Side-chain changes in an antibody Fv against ribosomal protein uL29

The target was uL29, a small protein of the large ribosomal subunit. The site took in its N-terminal tail, helical surfaces mixing acidic and hydrophobic residues, and a loop between helices.

Target sequence: MTVLHVQEIRDMTPAEREAELDDLKTELLNARAVQAAGGAPENPGRIKELRKAIARIKTIQGEEGDLQENE

Starting Fv: VH: EVQLVESGGGLVQPGGSLRLSCAASGFSVRFRTIHWVRQAPGKGLEWVAVVRPSRGIINYADSVKGRFTISADTSKNTAYLQMNSLRAEDTAVYYCSRGLPLLQFALAYWGQGTLVTVSS VL: DIQMTQSPSSLSASVGDRVTITCRASQDIGDSLAWYQQKPGKAPKLLIYSASVLQSGVPSRFSGSRSGTDFTLTISSLQPEDFATYYCQQSDEDRPLSTFGQGTKVEIK

Structure prediction before any mutation:
Amino acid sequence: MTVLHVQEIRDMTPAEREAELDDLKTELLNARAVQAAGGAPENPGRIKELRKAIARIKTIQGEEGDLQENE
Amino acid sequence: EVQLVESGGGLVQPGGSLRLSCAASGFSVRFRTIHWVRQAPGKGLEWVAVVRPSRGIINYADSVKGRFTISADTSKNTAYLQMNSLRAEDTAVYYCSRGLPLLQFALAYWGQGTLVTVSS
Amino acid sequence: DIQMTQSPSSLSASVGDRVTITCRASQDIGDSLAWYQQKPGKAPKLLIYSASVLQSGVPSRFSGSRSGTDFTLTISSLQPEDFATYYCQQSDEDRPLSTFGQGTKVEIK
Repeated sequence: MTVLHVQEIRDMTPAEREAELDDLKTELLNARAVQAAGGAPENPGRIKELRKAIARIKTIQGEEGDLQENE
Repeated sequence: EVQLVESGGGLVQPGGSLRLSCAASGFSVRFRTIHWVRQAPGKGLEWVAVVRPSRGIINYADSVKGRFTISADTSKNTAYLQMNSLRAEDTAVYYCSRGLPLLQFALAYWGQGTLVTVSS
Repeated sequence: DIQMTQSPSSLSASVGDRVTITCRASQDIGDSLAWYQQKPGKAPKLLIYSASVLQSGVPSRFSGSRSGTDFTLTISSLQPEDFATYYCQQSDEDRPLSTFGQGTKVEIK
């Protein structure tokens, strides 16, 4: 069960989707940096869920035409 | 930058009411789980309530259920805690907080708190 | 509901000591546990989430572990800035609902 449902993403404005995407990308970078440093135990499930959420937002950005409106 | 700012604390008599606000910036409260956590003077943290506006999800700790109402106004990007029938044991600093992306209860972002004092 | 028993309630230690704080859950909560640090007059700061995952920006001397329903926060070499109160937090995202342990005050001699 995803924490961020598809309908929630569709209900966002283009700006809200971009902000959410940035938040997820930042968190993915942070999680990878901790893993690469060899500190805390690896959390592959979290990295996988972050990647899935990022991909889902990008798909919906394409379906909604977000880049066309911003250009 | 993610920021949360609580306001609305003050002195109130037992049985009274008070509404706290949690003004958010850097993210939309509509699509996040917003929490209230309180801390009585010299005591530990107590989780109080949660709202996720986009899903209509709300819950409360048993200690406040029926007296407190959490809500959000997404047009103002603000969450609220309406506190009714206040008691002395509700005296605390009240924090609002937001979780990490996809980990709604890993509370990475906090306001600085607002003090509520319930006293005669 | 799930009870969290945090121990000790306080401890004193010297700079450089290894410090261990524990929380025990009254039933299986999987890895749904976080650790927080709180200094006087400040909001709590997330240290560890998912029992063992270090939050970004937290020094590597902090670590978390789980054995069944027993959860441990370890500070491998205590520093002066680690004077604080520490809390564990369990969460149930499905109800949803959460509870904190009662806290452990760490004092530096």

None of these binders was made or assayed, so all structures and outcomes are predictions. Binder residues are marked HC (heavy chain) or LC (light chain), unmarked residues are the target's, and numbering is sequential along each chain. Each round was built on, and compared with, the best design so far.

1. HC Ser54Thr/Leu102Ile with LC Val53Ile ranked worse. In CDR-H3, HC Leu102 had rested against Leu24, Glu49, Leu50 and Ala53; the isoleucine lost Glu49 and Ala53 and reached Val3 and Glu27. HC Thr54 kept its hydrogen bond to Glu8, while LC Ile53 traded Asn43 for Asn30 and Ala31. No single change could be blamed.

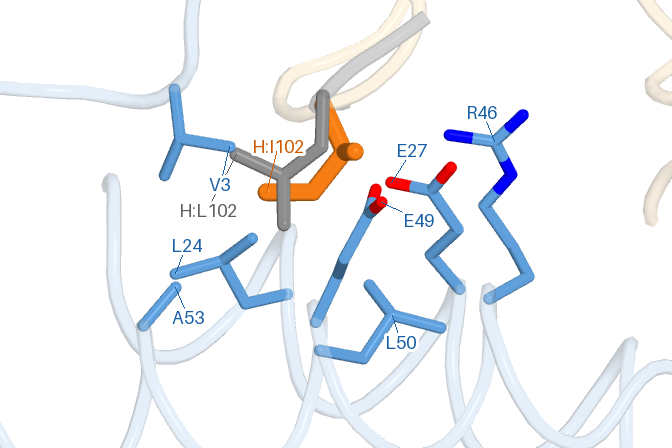
HC Leu102Ile, old side chain gray and new orange, with target residues including Leu24, Glu49, Leu50 and Ala53 in blue. Dashes in these pictures mark polar contacts in a single prediction; the description keeps to bonds found in a majority of the models.

2. LC Ser52Thr left predicted affinity about the same and was not kept. This CDR-L2 serine only grazed Ala40 and Pro41, and threonine grazed just Ala40, so the extra methyl apparently had little to work with.

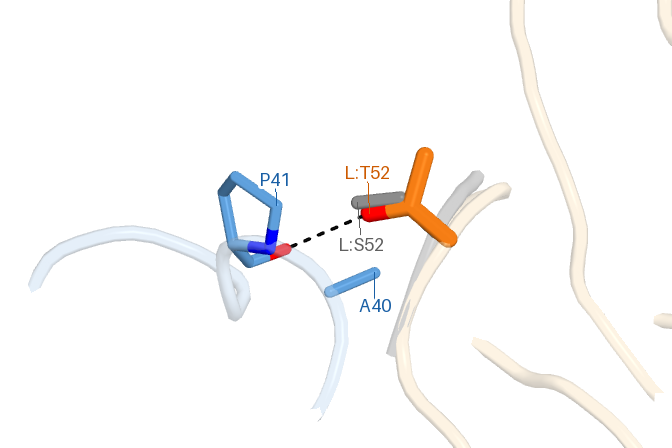
LC Ser52Thr beside Ala40 and Pro41.

3. HC Arg52Leu lowered predicted affinity. The CDR-H2 arginine had formed a salt bridge with Glu8, whereas leucine found no lasting partner. The pose shifted, and HC Arg55 lost His5. The charge pair probably helped position the loop.

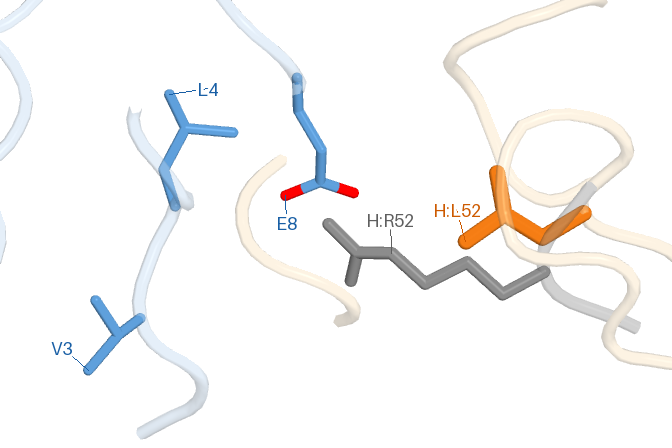
HC Arg52Leu with Val3, Leu4 and Glu8.

4. With HC Leu102Thr, the design ranked worse. Threonine touched Val3 and Leu50 and hydrogen-bonded to Arg46, but gave up Leu24, Glu49 and Ala53. The HC Pro101 backbone also lost its bond to Arg46. A short polar side chain likely covered this largely hydrophobic patch less well.

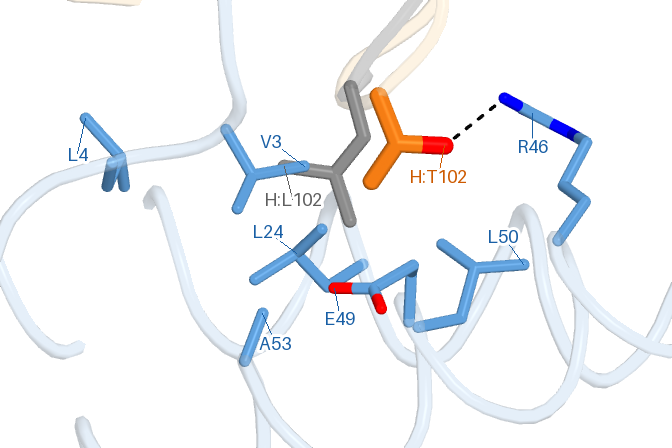
HC Leu102Thr among Val3, Leu24, Arg46, Glu49, Leu50 and Ala53.

5. HC Arg32Lys raised predicted affinity and became the best design so far. In CDR-H1, lysine kept both of arginine's salt bridges, to Glu20 and Asp23. Neighboring HC Phe31 moved from Asp11 to Glu16, and LC Glu93 gained packing against Thr2. The slimmer cation may have fitted better, though the contacts did not clearly explain the gain.

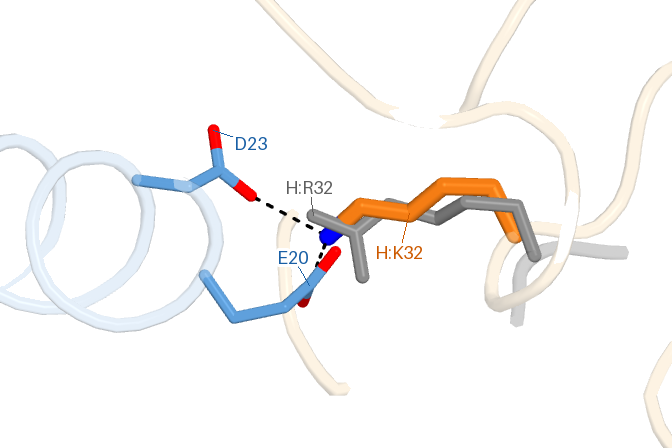
HC Arg32Lys facing Glu20 and Asp23.

6. Predicted affinity was lower with HC Lys32Tyr/Gln104Pro and LC Pro96Phe. Tyrosine replaced the salt bridges to Glu20 and Asp23 with neutral hydrogen bonds, plausibly a poorer match for two carboxylates. HC Pro104 brushed Met1 where glutamine had brushed Thr2. LC Phe96 lost proline's contact with Met1, which may also have mattered.

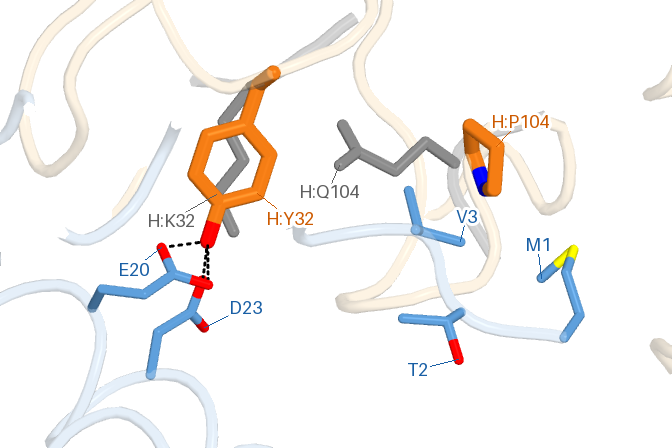
HC Lys32Tyr/Gln104Pro with Met1, Thr2, Val3, Glu20 and Asp23.

7. HC Ser54Val/Ile57Val plus LC Glu93Pro ranked worse. HC Val54 still lay against Glu8 but had no hydroxyl to bond with it, and the shorter HC Val57 no longer reached Met1. In CDR-L3, LC Pro93 lost glutamate's contacts with Met1 and Thr2, hydrogen bonds included. These losses could not be weighed separately.

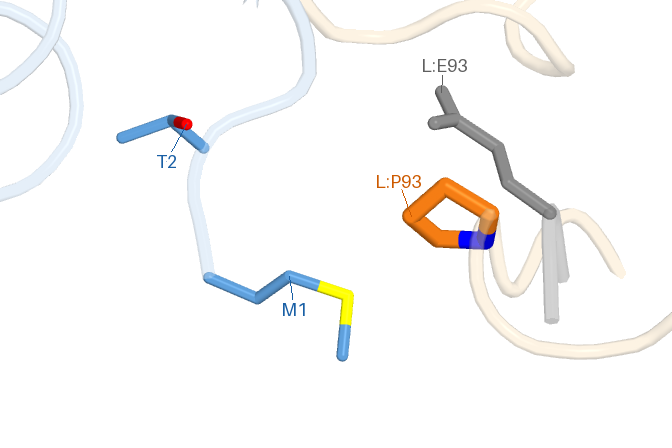
LC Glu93Pro near Met1 and Thr2.

8. LC Glu93Phe made no real difference to the ranking and was set aside. The ring kept the Met1 contact but dropped the hydrogen bonds to Thr2, suggesting that those bonds were dispensable or that hydrophobic contact made up for them.

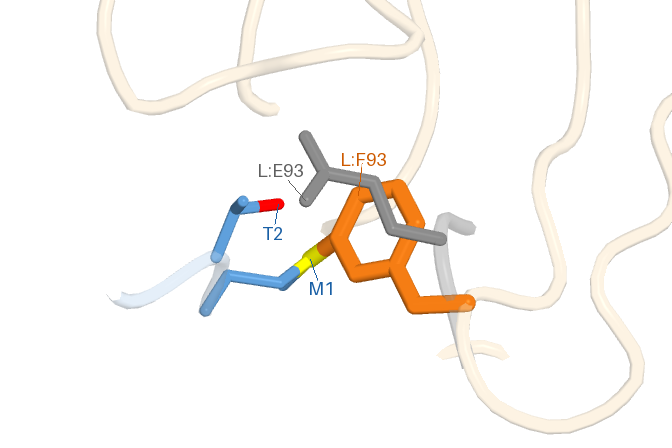
LC Glu93Phe with Met1 and Thr2.

9. HC Leu102Lys/Leu103Ile with LC Val53Pro ranked far worse. The original residues had contacted the Leu24/Leu50 patch, Arg46 and Asn43, respectively. The variant could not be placed reliably on the target, so its contacts were unknown. A charge in the hydrophobic patch was one possible cause, as was proline distorting CDR-L2.

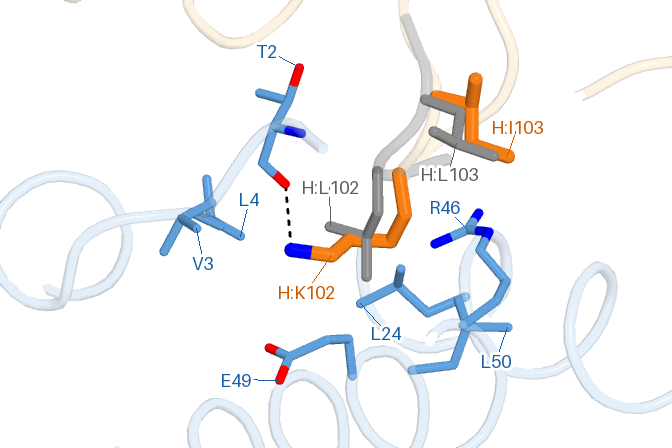
HC Leu102Lys/Leu103Ile with Leu24, Arg46, Glu49 and Leu50.

10. LC Val53Phe/Leu97Thr gave higher predicted affinity, and both changes were carried forward. Valine had reached only Asn43, while phenylalanine spread across Pro41, Glu42 and Asn43. LC position 97 had no persistent target contact either way. The ring's wider coverage of the loop was the likelier contributor, although it was not tried alone.

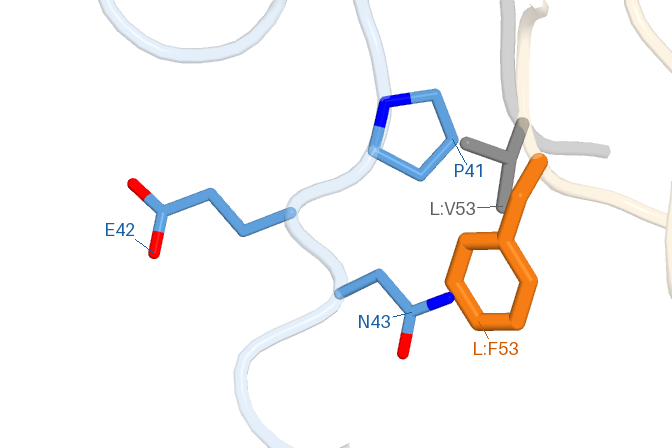
LC Val53Phe against Pro41, Glu42 and Asn43.

11. Predicted affinity fell sharply with HC Lys32Arg/Leu103Trp and LC Phe53Thr. HC Arg32 kept both salt bridges but undid the gain of round 5, and HC Trp103 met only Arg46, as leucine had. LC Thr53 held Asn43 and let go of Pro41 and Glu42, while the HC Pro101 backbone lost its bond to Arg46. Several setbacks probably added up.

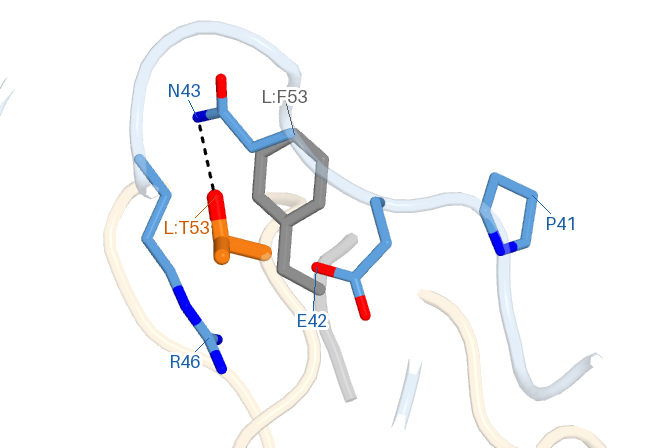
LC Phe53Thr with Pro41, Glu42, Asn43 and Arg46.

12. LC Glu93Phe, now on the round 10 design, ranked about the same and was not adopted. By this stage glutamate made only glancing contact with Met1, and phenylalanine did likewise, so there seemed little to gain or lose.

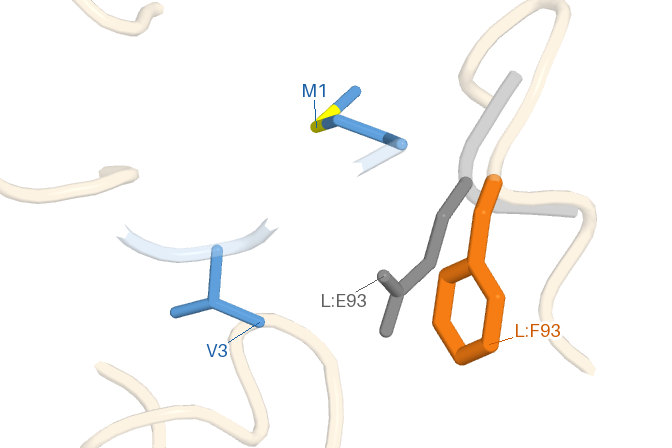
LC Glu93Phe near Met1 and Val3.

13. HC Arg30His/Lys32Ser/Leu100Gln came out with much lower predicted affinity. HC Arg30 had formed a salt bridge with Glu16 and a hydrogen bond to the Asp11 backbone, and HC Lys32 had paired with Glu20 and Asp23. Neither replacement engaged the target. HC Gln100 bonded to Arg46, which leucine had only skimmed, but this presumably could not offset losing two cations on an acidic helix.

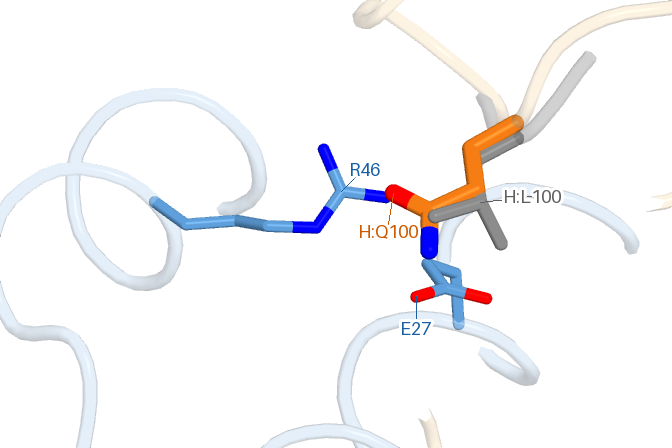
HC Leu100Gln with Glu27 and Arg46.

14. HC Arg55Leu/Pro101Val ranked worse. HC Leu55 stayed against His5 and Glu8 but lacked arginine's hydrogen bond to His5. HC Val101 kept proline's contacts with Asp23, Glu27 and Arg46 and added Leu24, yet HC Arg98 lost its salt bridge to Asp23. The polar losses may have outweighed the added packing.

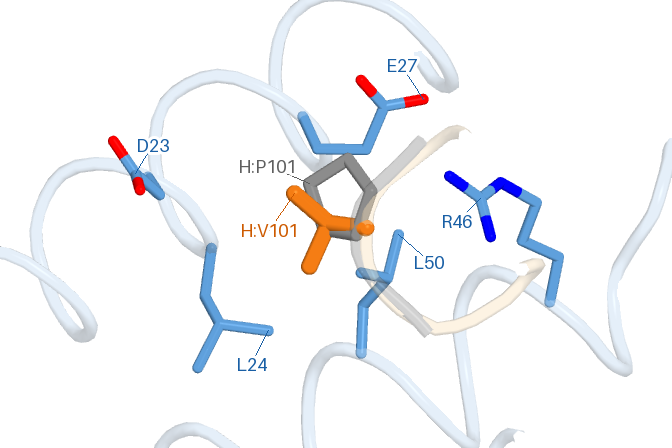
HC Pro101Val among Asp23, Leu24, Glu27, Arg46 and Leu50.

15. The ranking hardly moved with HC Ser28Tyr/Ser54Lys/Leu102Tyr, and none was kept. HC Tyr28 lay against Glu16 and Ala19, where serine had made only slight contact with the helix. HC Lys54 exchanged the Glu8 hydrogen bond for a salt bridge to Asp11. HC Tyr102 left Leu24, Glu49 and Leu50 for Thr2, Val3, Leu4 and Ala53, bonding to the Leu4 backbone. Gains and losses may have cancelled.

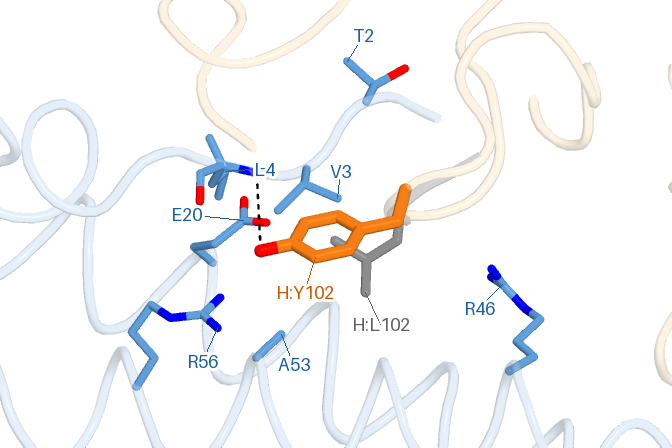
HC Leu102Tyr with Thr2, Val3, Leu4 and Ala53.

16. HC Pro53Arg left predicted affinity essentially unchanged and was dropped. Neither residue engaged the target, suggesting that extra positive charge did little without an acid in reach.

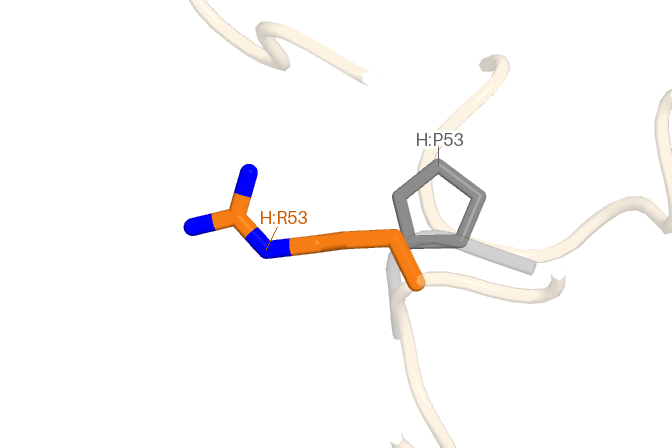
HC Pro53Arg, with no target residue close enough to draw.

17. HC Thr33Tyr/Gln104Pro with LC Glu93Phe ranked better, and all three were kept. HC Pro104 settled against Val3, where glutamine had lacked a regular partner. HC Tyr33 lost threonine's contact with Met1, and LC Phe93, like glutamate, only brushed Met1. Since LC Glu93Phe alone had been neutral, the HC changes were the likelier source. The Val3 contact offered one explanation, but proline had also appeared in round 6's lower-ranked combination and was never isolated.

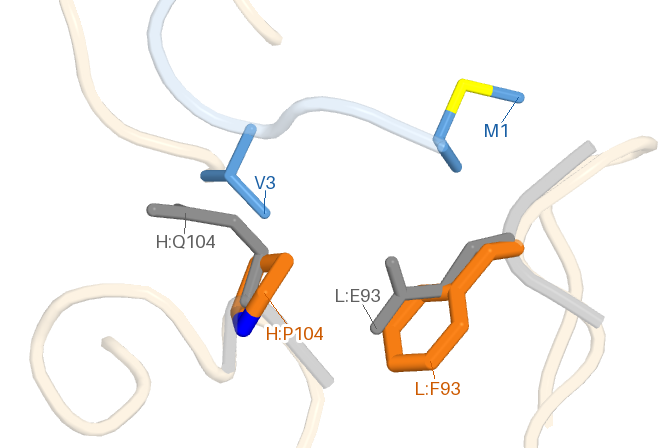
LC Glu93Phe and HC Gln104Pro with Met1 and Val3.

The round 17 design was the best overall and ranked far better than the start, with a confidently modelled interface. It carried HC Arg32Lys/Thr33Tyr/Gln104Pro and LC Val53Phe/Glu93Phe/Leu97Thr.

Final Fv: VH: EVQLVESGGGLVQPGGSLRLSCAASGFSVRFKYIHWVRQAPGKGLEWVAVVRPSRGIINYADSVKGRFTISADTSKNTAYLQMNSLRAEDTAVYYCSRGLPLLPFALAYWGQGTLVTVSS VL: DIQMTQSPSSLSASVGDRVTITCRASQDIGDSLAWYQQKPGKAPKLLIYSASFLQSGVPSRFSGSRSGTDFTLTISSLQPEDFATYYCQQSDFDRPTSTFGQGTKVEIK

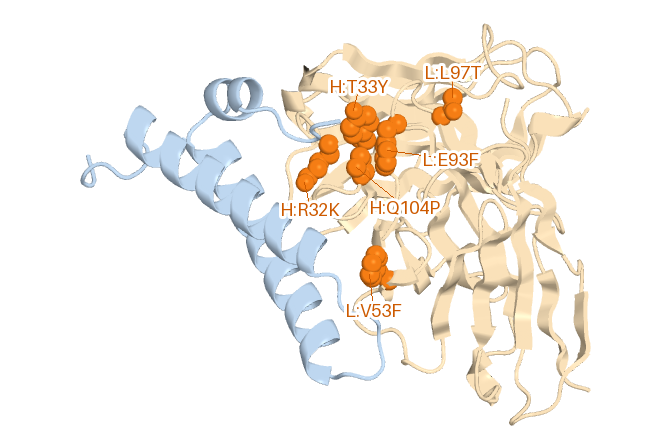
The final complex, target pale blue and binder pale orange, with side chains that differ from the start as orange spheres.

For this target, the predictions favored cations placed directly against its acids: HC Arg52 and Arg55 at Glu8, HC Arg30 at Glu16, HC Lys32 at Glu20 and Asp23, and HC Arg98 at Asp23. Lysine was preferred to arginine at HC position 32. Around these charges, HC Phe31 covered Met12 and HC Ser54 hydrogen-bonded to Glu8.

They also favored a hydrophobic CDR-H3, with HC Leu102 on Leu24, Leu50 and Ala53, HC Pro101 and Leu103 at Arg46, and, less certainly, HC Pro104 on Val3. An aromatic ring at LC position 53 appeared to suit the loop from Pro41 to Asn43.

The changes to avoid were neutralizing the paired cations and putting threonine at HC position 102. Isoleucine or lysine there, and small residues at LC position 53, also looked unfavorable, though only on evidence from combined changes. Single changes at the fringe, at LC positions 52 and 93 or HC position 53, offered no clear predicted benefit.